User: The target is a polymerase nucleotidyl transferase domain-containing protein from Thermodesulfobacteriales: MANNNKWTQKLRKLLNEFCEKNKVEEVEVYLFGSRAWGKPMRASDFDLVIKGPSYIISELREFLEESTFPYEVDVVWWEELSDELRKKILTQGEKWI

The starting minibinder is: SALMRVVRAVEREAERLGREYGPKAARHLANIVRRVKRRVRERERDPARLLRIASGLISNLLA

Predicted complex (target, then binder):
């Protein structure tokens, strides 16, 4: 998957819309995986990790599912990641929120 | 049902467009088909809305 700046920006805009509509505060969102550090080992086109309350995961997944964003977005909760992947995200990921 | 007729139509169109646009597009179109099927499995009951969403996904992909 090539780095598509147009669709990356559209996804960031969708995330901001989600947070505004749902009054979401005190969350961090990182882009990781192929769009952050190169060749993907995951099937999704975009990989996002959410550091915050777990209910946000299902709500964001539903928001994205209801959109017409054409690429696959994997939304993962920070607490479900290995320590090794968390470290990689903090050093090589891209913080969006 | 009318929902399943929409799903089958989306499958046929995705297959046709995949042949036209090549293997990378075909992969993304297959993912769109899976999203459409999941929507029907989970909650969608309005065939017209399903068709609008599927058309929007495909249009955005190929734009």
């Amino acid at each position: 998957m090539a780095n598509n700046n147009k669709w990356t920006q559209k996804l960031r805009k969708l995330l901001n819309e989600f947070c505004e509509k749902n009054k979401v505060e005190e969350v961090e969102v990182y882009l990781f995986g192929s769009r952050a550090w190169g060749k993907p080992m995951r099937a999704s086109d975009f990989d996002l990790v959410i550091k915050g309350p777990s209910y946000i995961i299902s709500e964001l997944r539903e928001f994205l599912e209801e959109s017409t964003f054409p690429y696959e977005v994997d939304v993962v909760w920070w607490e479900e990641l290995s320590d090794e992947l968390r470290k990689k995200i903090l050093t090589q990921g891209e913080k969006w929120i | 049902s009318a929902l399943m007729r929409v799903v089958r139509a989306v499958e046929r169109e995705a297959e046709r467009l995949g042949r036209e646009y090549g293997p990378k597009a075909a992969r993304h179109l297959a993912n769109i088909v899976r999203r459409v099927k999941r929507r029907v499995r989970e909650r969608e009951r309005d065939p017209a809305r399903l068709l609008r969403i599927a058309s929007g996904l495909i249009s955005n992909l190929l734009a």

Where do they meet?

Model: The binder's second and third helices lie against a target stretch running from acidic Glu65 and Glu66 into a loop bearing Thr68, Phe69, Pro70 and Tyr71. All structures and outcomes here are computed predictions about that interface, not measurements.

User: With this design as the parent, how would R39K plus L61I change the interaction?

Model: They likely wouldn't change it, so the parent stays. Like the arginine, binder Lys39 forms a salt bridge with target Glu66 and hydrogen-bonds to the Glu65 backbone, which binder Arg35 now also reaches. Binder Ile61 keeps leucine's packing against target Pro70 and Tyr71.

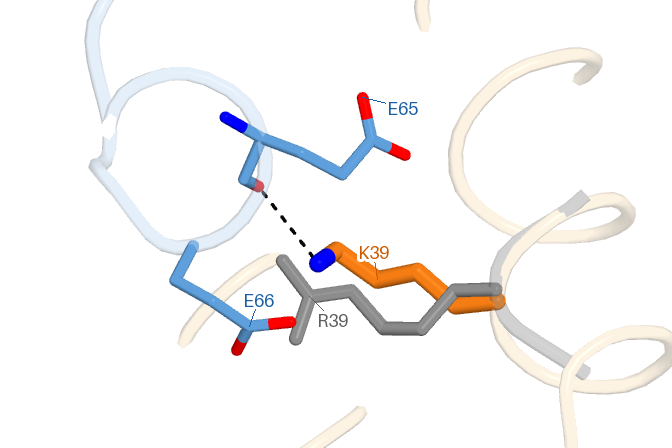
R39K beside target Glu65 and Glu66, with the old side chain gray, the new one orange and target residues blue. Here and below, any dashes link polar atoms that lie close in one sampled model; the text goes by what most predictions agree on, which may be fewer bonds.

User: Could you check whether R49E plus N60T gives the target a stronger partner?

Model: No, a far weaker one is predicted, with no reliable placement. In the parent, Arg49 pairs with target Glu66, while Asn60 hydrogen-bonds to target Thr68 and rests against Trp7 and Pro70. Charge repulsion, lost hydrogen bonds or both could be responsible.

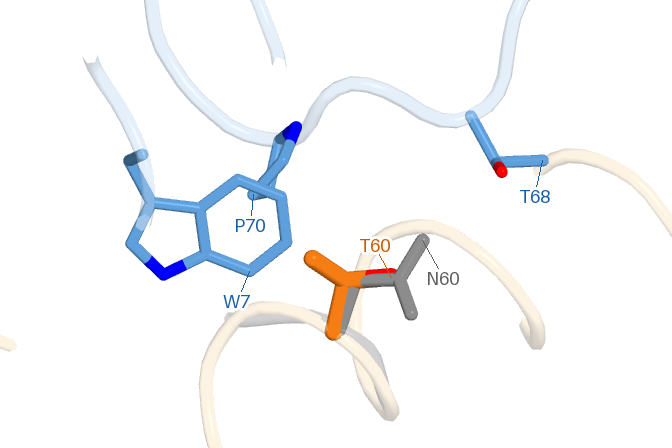
N60T laid onto the parent's pose, with target Trp7, Thr68 and Pro70.

User: Is the H28Y, R35M mutant a stronger binder?

Model: No, it's predicted to be much weaker, and its position is uncertain. The parent's His28 touches target Met1 and Tyr71. Its Arg35 pairs with target Glu65 and hydrogen-bonds to the Phe69 backbone. Methionine can do neither, though both mutations may contribute.

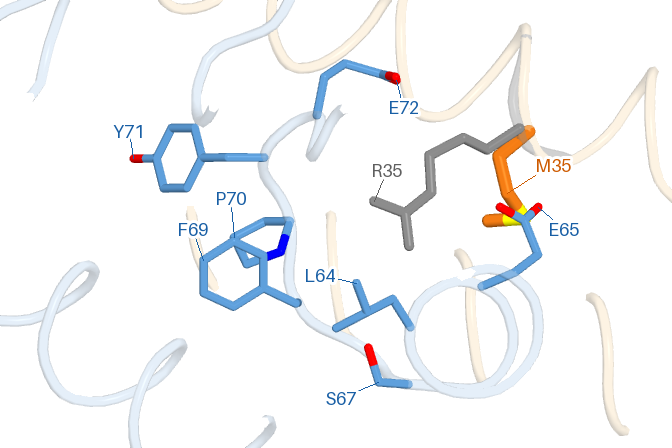
R35M laid onto the parent's pose, with target residues including Glu65 and Phe69.

User: Does R38F plus L61M reduce binding?

Model: Yes, predicted binding drops, and no dependable pose emerges. Phenylalanine cannot replace binder Arg38's salt bridge to target Glu65, and methionine may fit target Pro70 and Tyr71 less well than leucine.

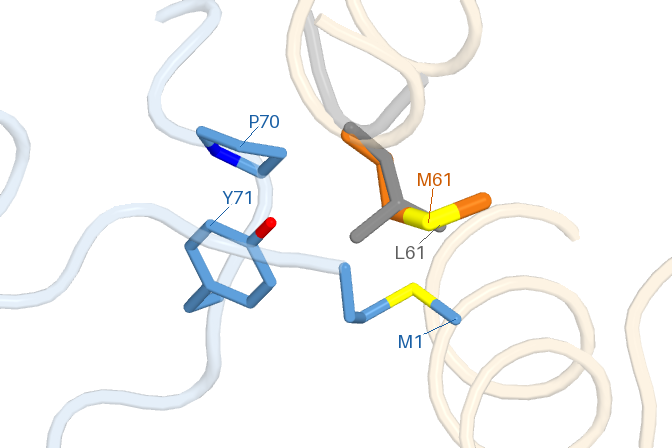
L61M with target Met1, Pro70 and Tyr71.

User: How would R27Y plus L61W change the interaction?

Model: They would greatly weaken it in the model, leaving the new contacts unresolved. Tyrosine lacks the charge that pairs binder Arg27 with target Asp45, and tryptophan may be too large for leucine's place against target Pro70 and Tyr71.

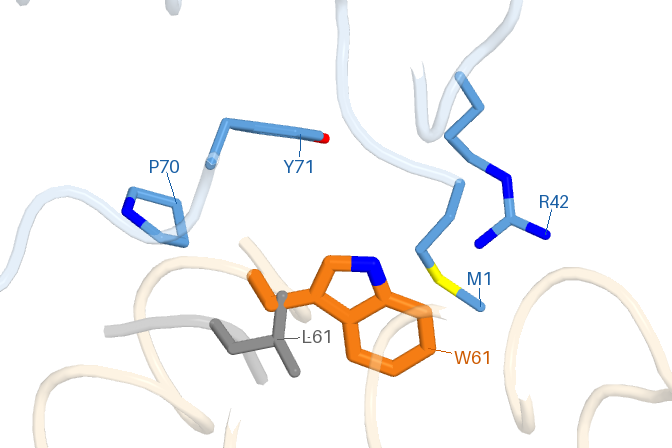
L61W with target Met1, Arg42, Pro70 and Tyr71.

User: Does G56W make a stronger partner than the parent?

Model: No, a much weaker one is expected. Binder Gly56 only grazes target Thr68. A bulky, rigid ring may fit poorly there, but without a trustworthy pose the cause is unclear.

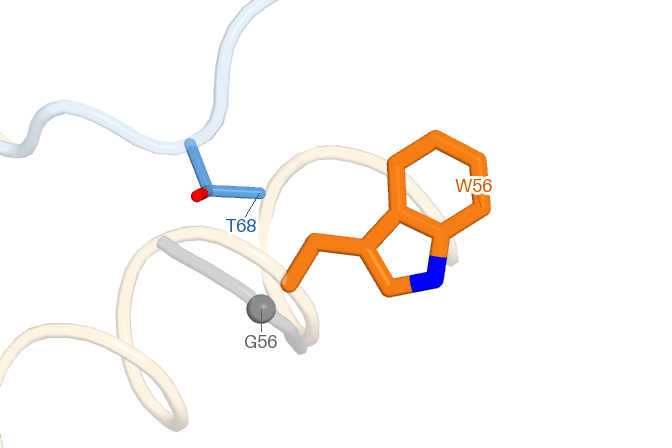
G56W with target Thr68.

User: Is the R35Q mutant stronger?

Model: No, its computed binding is far weaker, with no settled placement. Glutamine can donate hydrogen bonds but is shorter and neutral, suggesting that binder Arg35 needs its reach, its charge or both to engage target Glu65 and the Phe69 backbone.

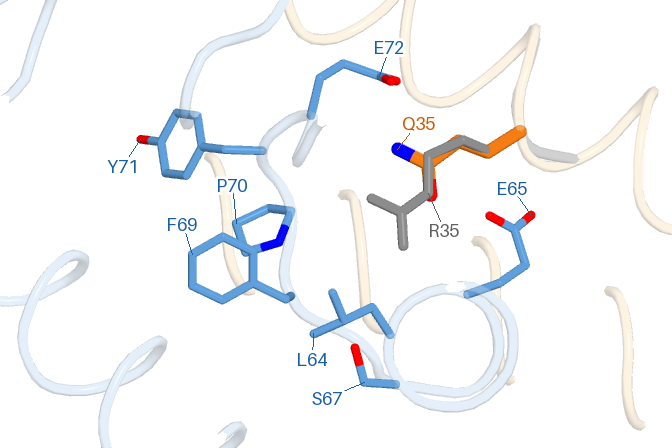
R35Q laid onto the parent's pose, with target residues including Glu65 and Phe69.

User: Does L57F reduce binding?

Model: Yes, the prediction falls sharply and gives no clear pose. Binder Leu57 sits against target Thr68, where a larger, flat ring perhaps cannot substitute for a branched side chain.

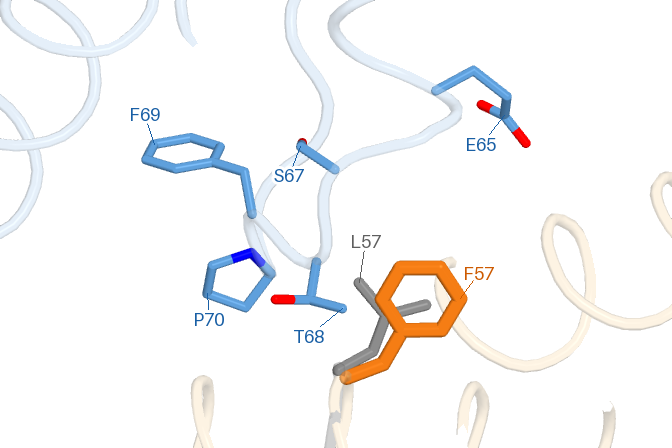
L57F with target Glu65 and Ser67 through Pro70.

User: How would R35E change the interaction?

Model: It would severely weaken the modelled interaction, leaving no reliable arrangement. The binder's salt bridge to target Glu65 and hydrogen bond to the Phe69 backbone both use arginine, and glutamate probably repels those oxygen atoms instead.

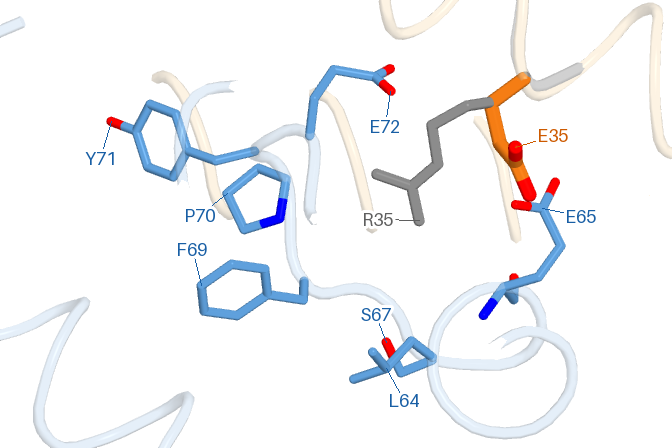
R35E laid onto the parent's pose, with target residues including Glu65 and Phe69.

User: Could you check whether I53W gives the target a stronger partner?

Model: Yes, a far stronger one is predicted, and it becomes the parent. On the binder's third helix, Ile53 only brushes target Thr68, whereas Trp53 hydrogen-bonds to the target backbone at Glu66 and Ser67. The indole's reach and NH donor plausibly outweigh binder Arg39 losing its bond to the target's Glu65 backbone.

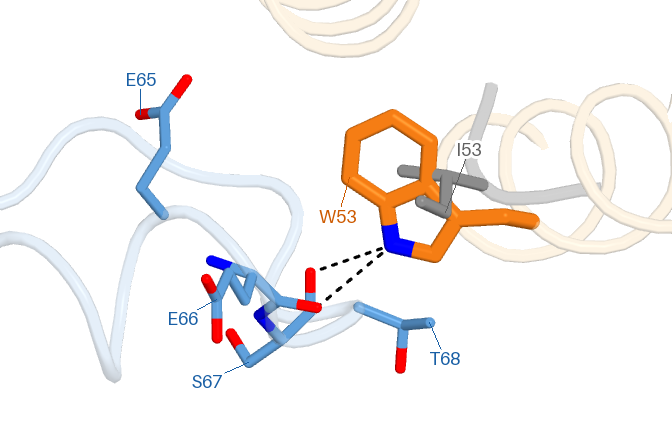
I53W with target Glu65, Glu66, Ser67 and Thr68.

User: Is the R16A mutant a stronger binder?

Model: No, it's predicted to bind about as well, and isn't kept. This position on the binder's first helix makes no lasting target contact as either arginine or alanine.

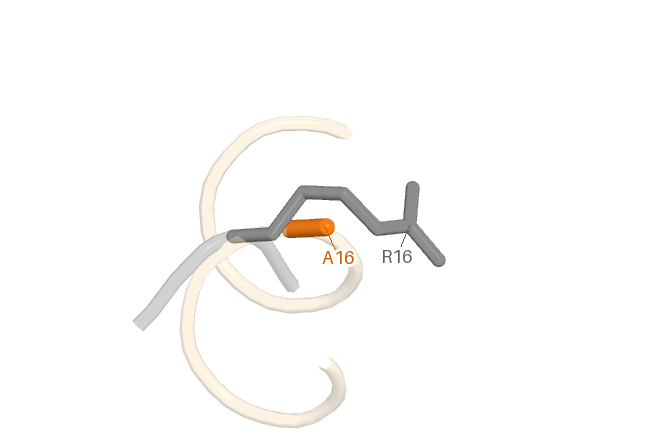
R16A, with no target residue close enough to draw.

User: Does N31K plus R35H reduce binding?

Model: Yes, computed binding falls steeply, and the pose becomes uncertain. The parent's Asn31 lies against target Glu72, and its Arg35 now hydrogen-bonds to the target backbone at Leu64, Glu65, Ser67 and Phe69. Histidine probably cannot span that network, while lysine's separate effect is unknown.

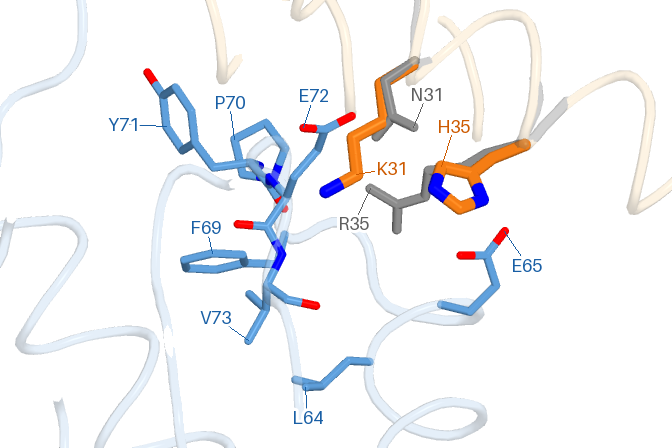
R35H and N31K laid onto the parent's pose, with target Leu64, Glu65 and Phe69 through Val73.

User: How would R35N plus W53H change the interaction?

Model: They would be expected to weaken it greatly, with no convincing placement. Binder Arg35 and Trp53 both hold the target's backbone, and the shorter replacements may fail to reach it.

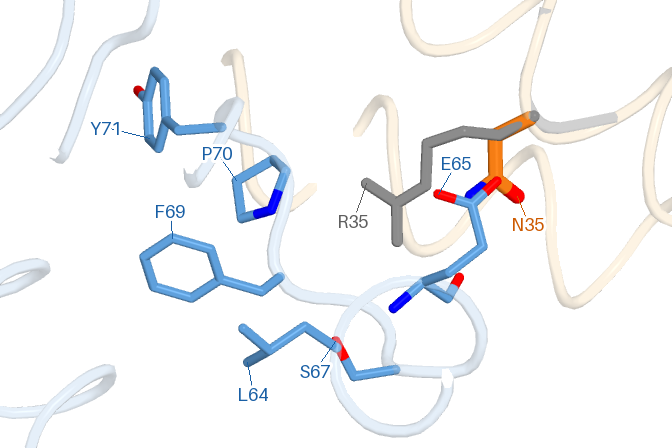
R35N laid onto the parent's pose, with target residues including Leu64, Glu65, Ser67 and Phe69.

User: Does R27I plus W53V make a stronger partner?

Model: No, a far weaker one in the model. Binder Ile27 loses arginine's salt bridges to target Asp45 and Glu72. Binder Val53 merely skims target Thr68, without tryptophan's backbone hydrogen bonds. Either loss could matter.

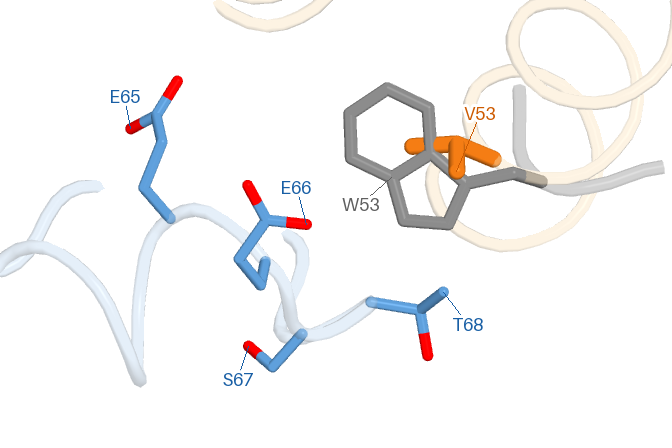
W53V with target Glu65, Glu66, Ser67 and Thr68.

User: Is the R27K, G56E mutant a stronger binder?

Model: Yes, it's predicted to be stronger, and both mutations join the parent. Binder Lys27 keeps the salt bridge to target Glu72 but loses Asp45. Binder Glu56 nestles against target Thr68 and hydrogen-bonds to it, where glycine has no consistent contact. A flexible acceptor suits threonine and may explain the gain, though neither mutation is tested alone.

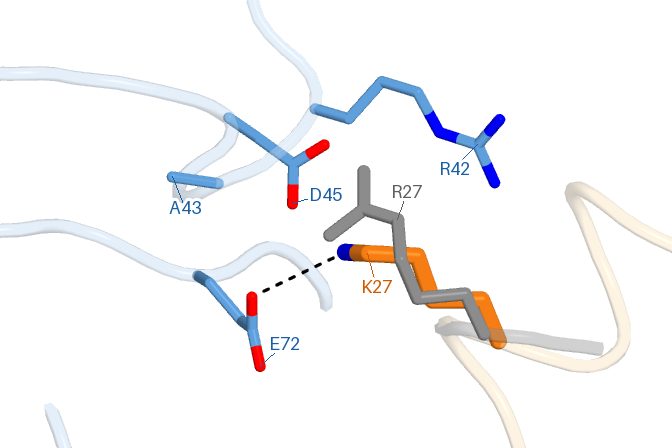
R27K with target Arg42, Ala43, Asp45 and Glu72.

User: Does R16A plus H28G reduce binding?

Model: No, predicted binding holds, and the parent stays. Binder position 16 remains out of steady contact, and Gly28 gives up histidine's packing against target Tyr71, which therefore seems dispensable.

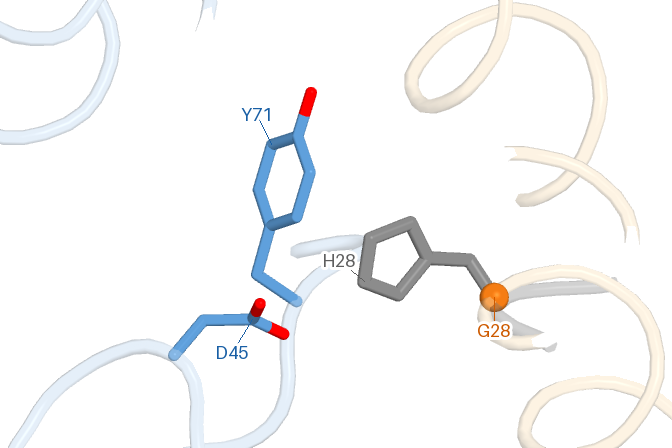
H28G with target Asp45 and Tyr71.

User: How would E42K change the interaction?

Model: It likely wouldn't change it in the model, so it isn't kept. Binder Glu42 sits near the like charges of target Glu62 and Glu66. Lysine gains a salt bridge to Glu62, but binder Arg39 loses a hydrogen bond to the target's Glu66 backbone, perhaps cancelling the benefit.

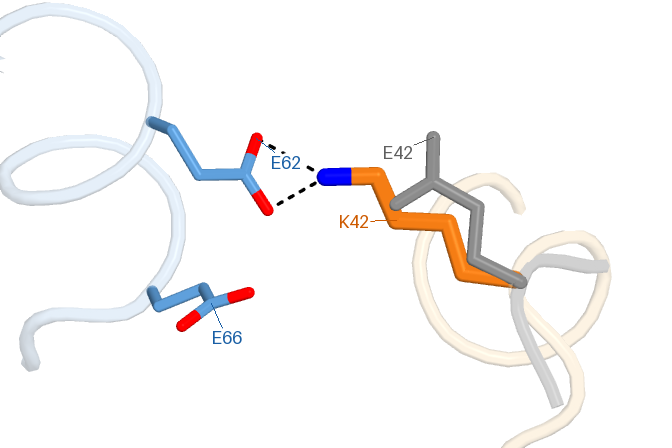
E42K with target Glu62 and Glu66.

User: Could you check whether E56R plus L57F gives a stronger partner?

Model: No, a much weaker one is predicted, without a credible pose. Binder Glu56 and Leu57 both contact target Thr68. L57F alone is very damaging in the starting design, so arginine isn't necessarily to blame.

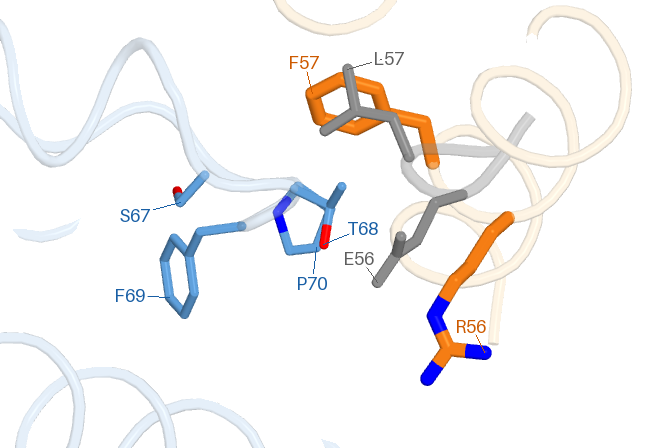
L57F and E56R with target Ser67, Thr68, Phe69 and Pro70.

User: Is the S55T mutant stronger?

Model: No, it's expected to bind about as well, leaving the parent unchanged. Neither serine nor threonine at this spot on the binder's third helix consistently touches the target.

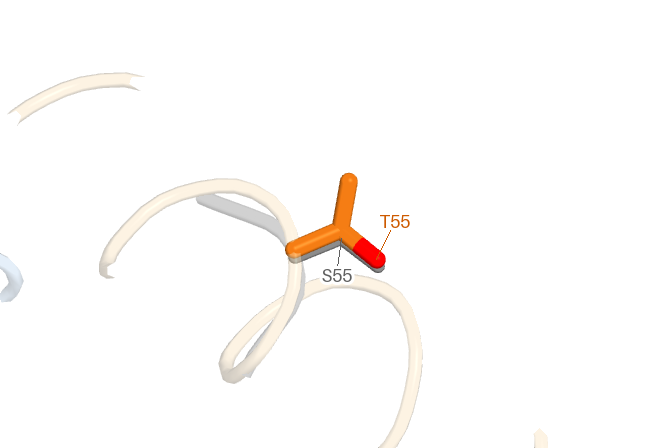
S55T, with no target residue close enough to draw.

User: Which design is best overall?

Model: The one carrying R27K, I53W and G56E, predicted to bind far better than the start and with a confidently modelled interface: SALMRVVRAVEREAERLGREYGPKAAKHLANIVRRVKRRVRERERDPARLLRWASELISNLLA

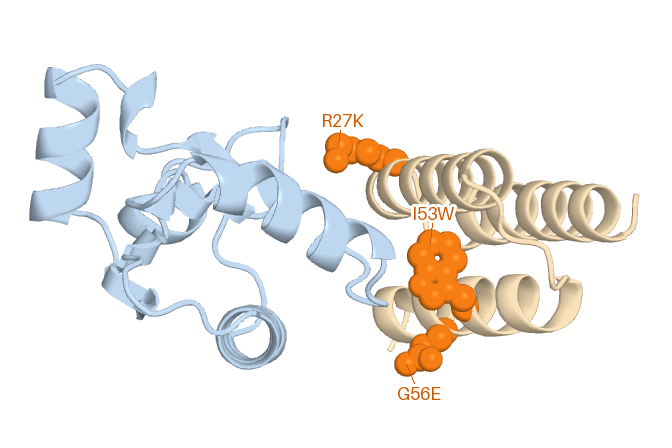
The final complex, with the target pale blue, the binder pale orange and side chains that differ from the start as orange spheres.

User: What does this target want from a binder?

Model: The predictions favor long hydrogen-bond donors that reach the target's backbone between Leu64 and Phe69. Single mutations support the binder's Arg35 and Trp53 in that role.

Around target Thr68, they favor binder Leu57 and, on evidence from paired mutations only, the hydrogen-bonding Glu56 and Asn60. Leucine or isoleucine at binder position 61 covers target Pro70 and Tyr71. Positive side chains at binder positions 27, 34, 38 and 39 complement target Glu62, Glu65, Glu66 and Glu72, although another at 42 brings no clear gain. Binder positions 16, 28 and 55 appear to contribute little.

The predictions argue against replacing the binder's Arg35, or putting tryptophan at 56 or phenylalanine at 57. Less certainly, they also disfavor shrinking its Trp53, removing the charge at 27 or 38, and reversing it at 49.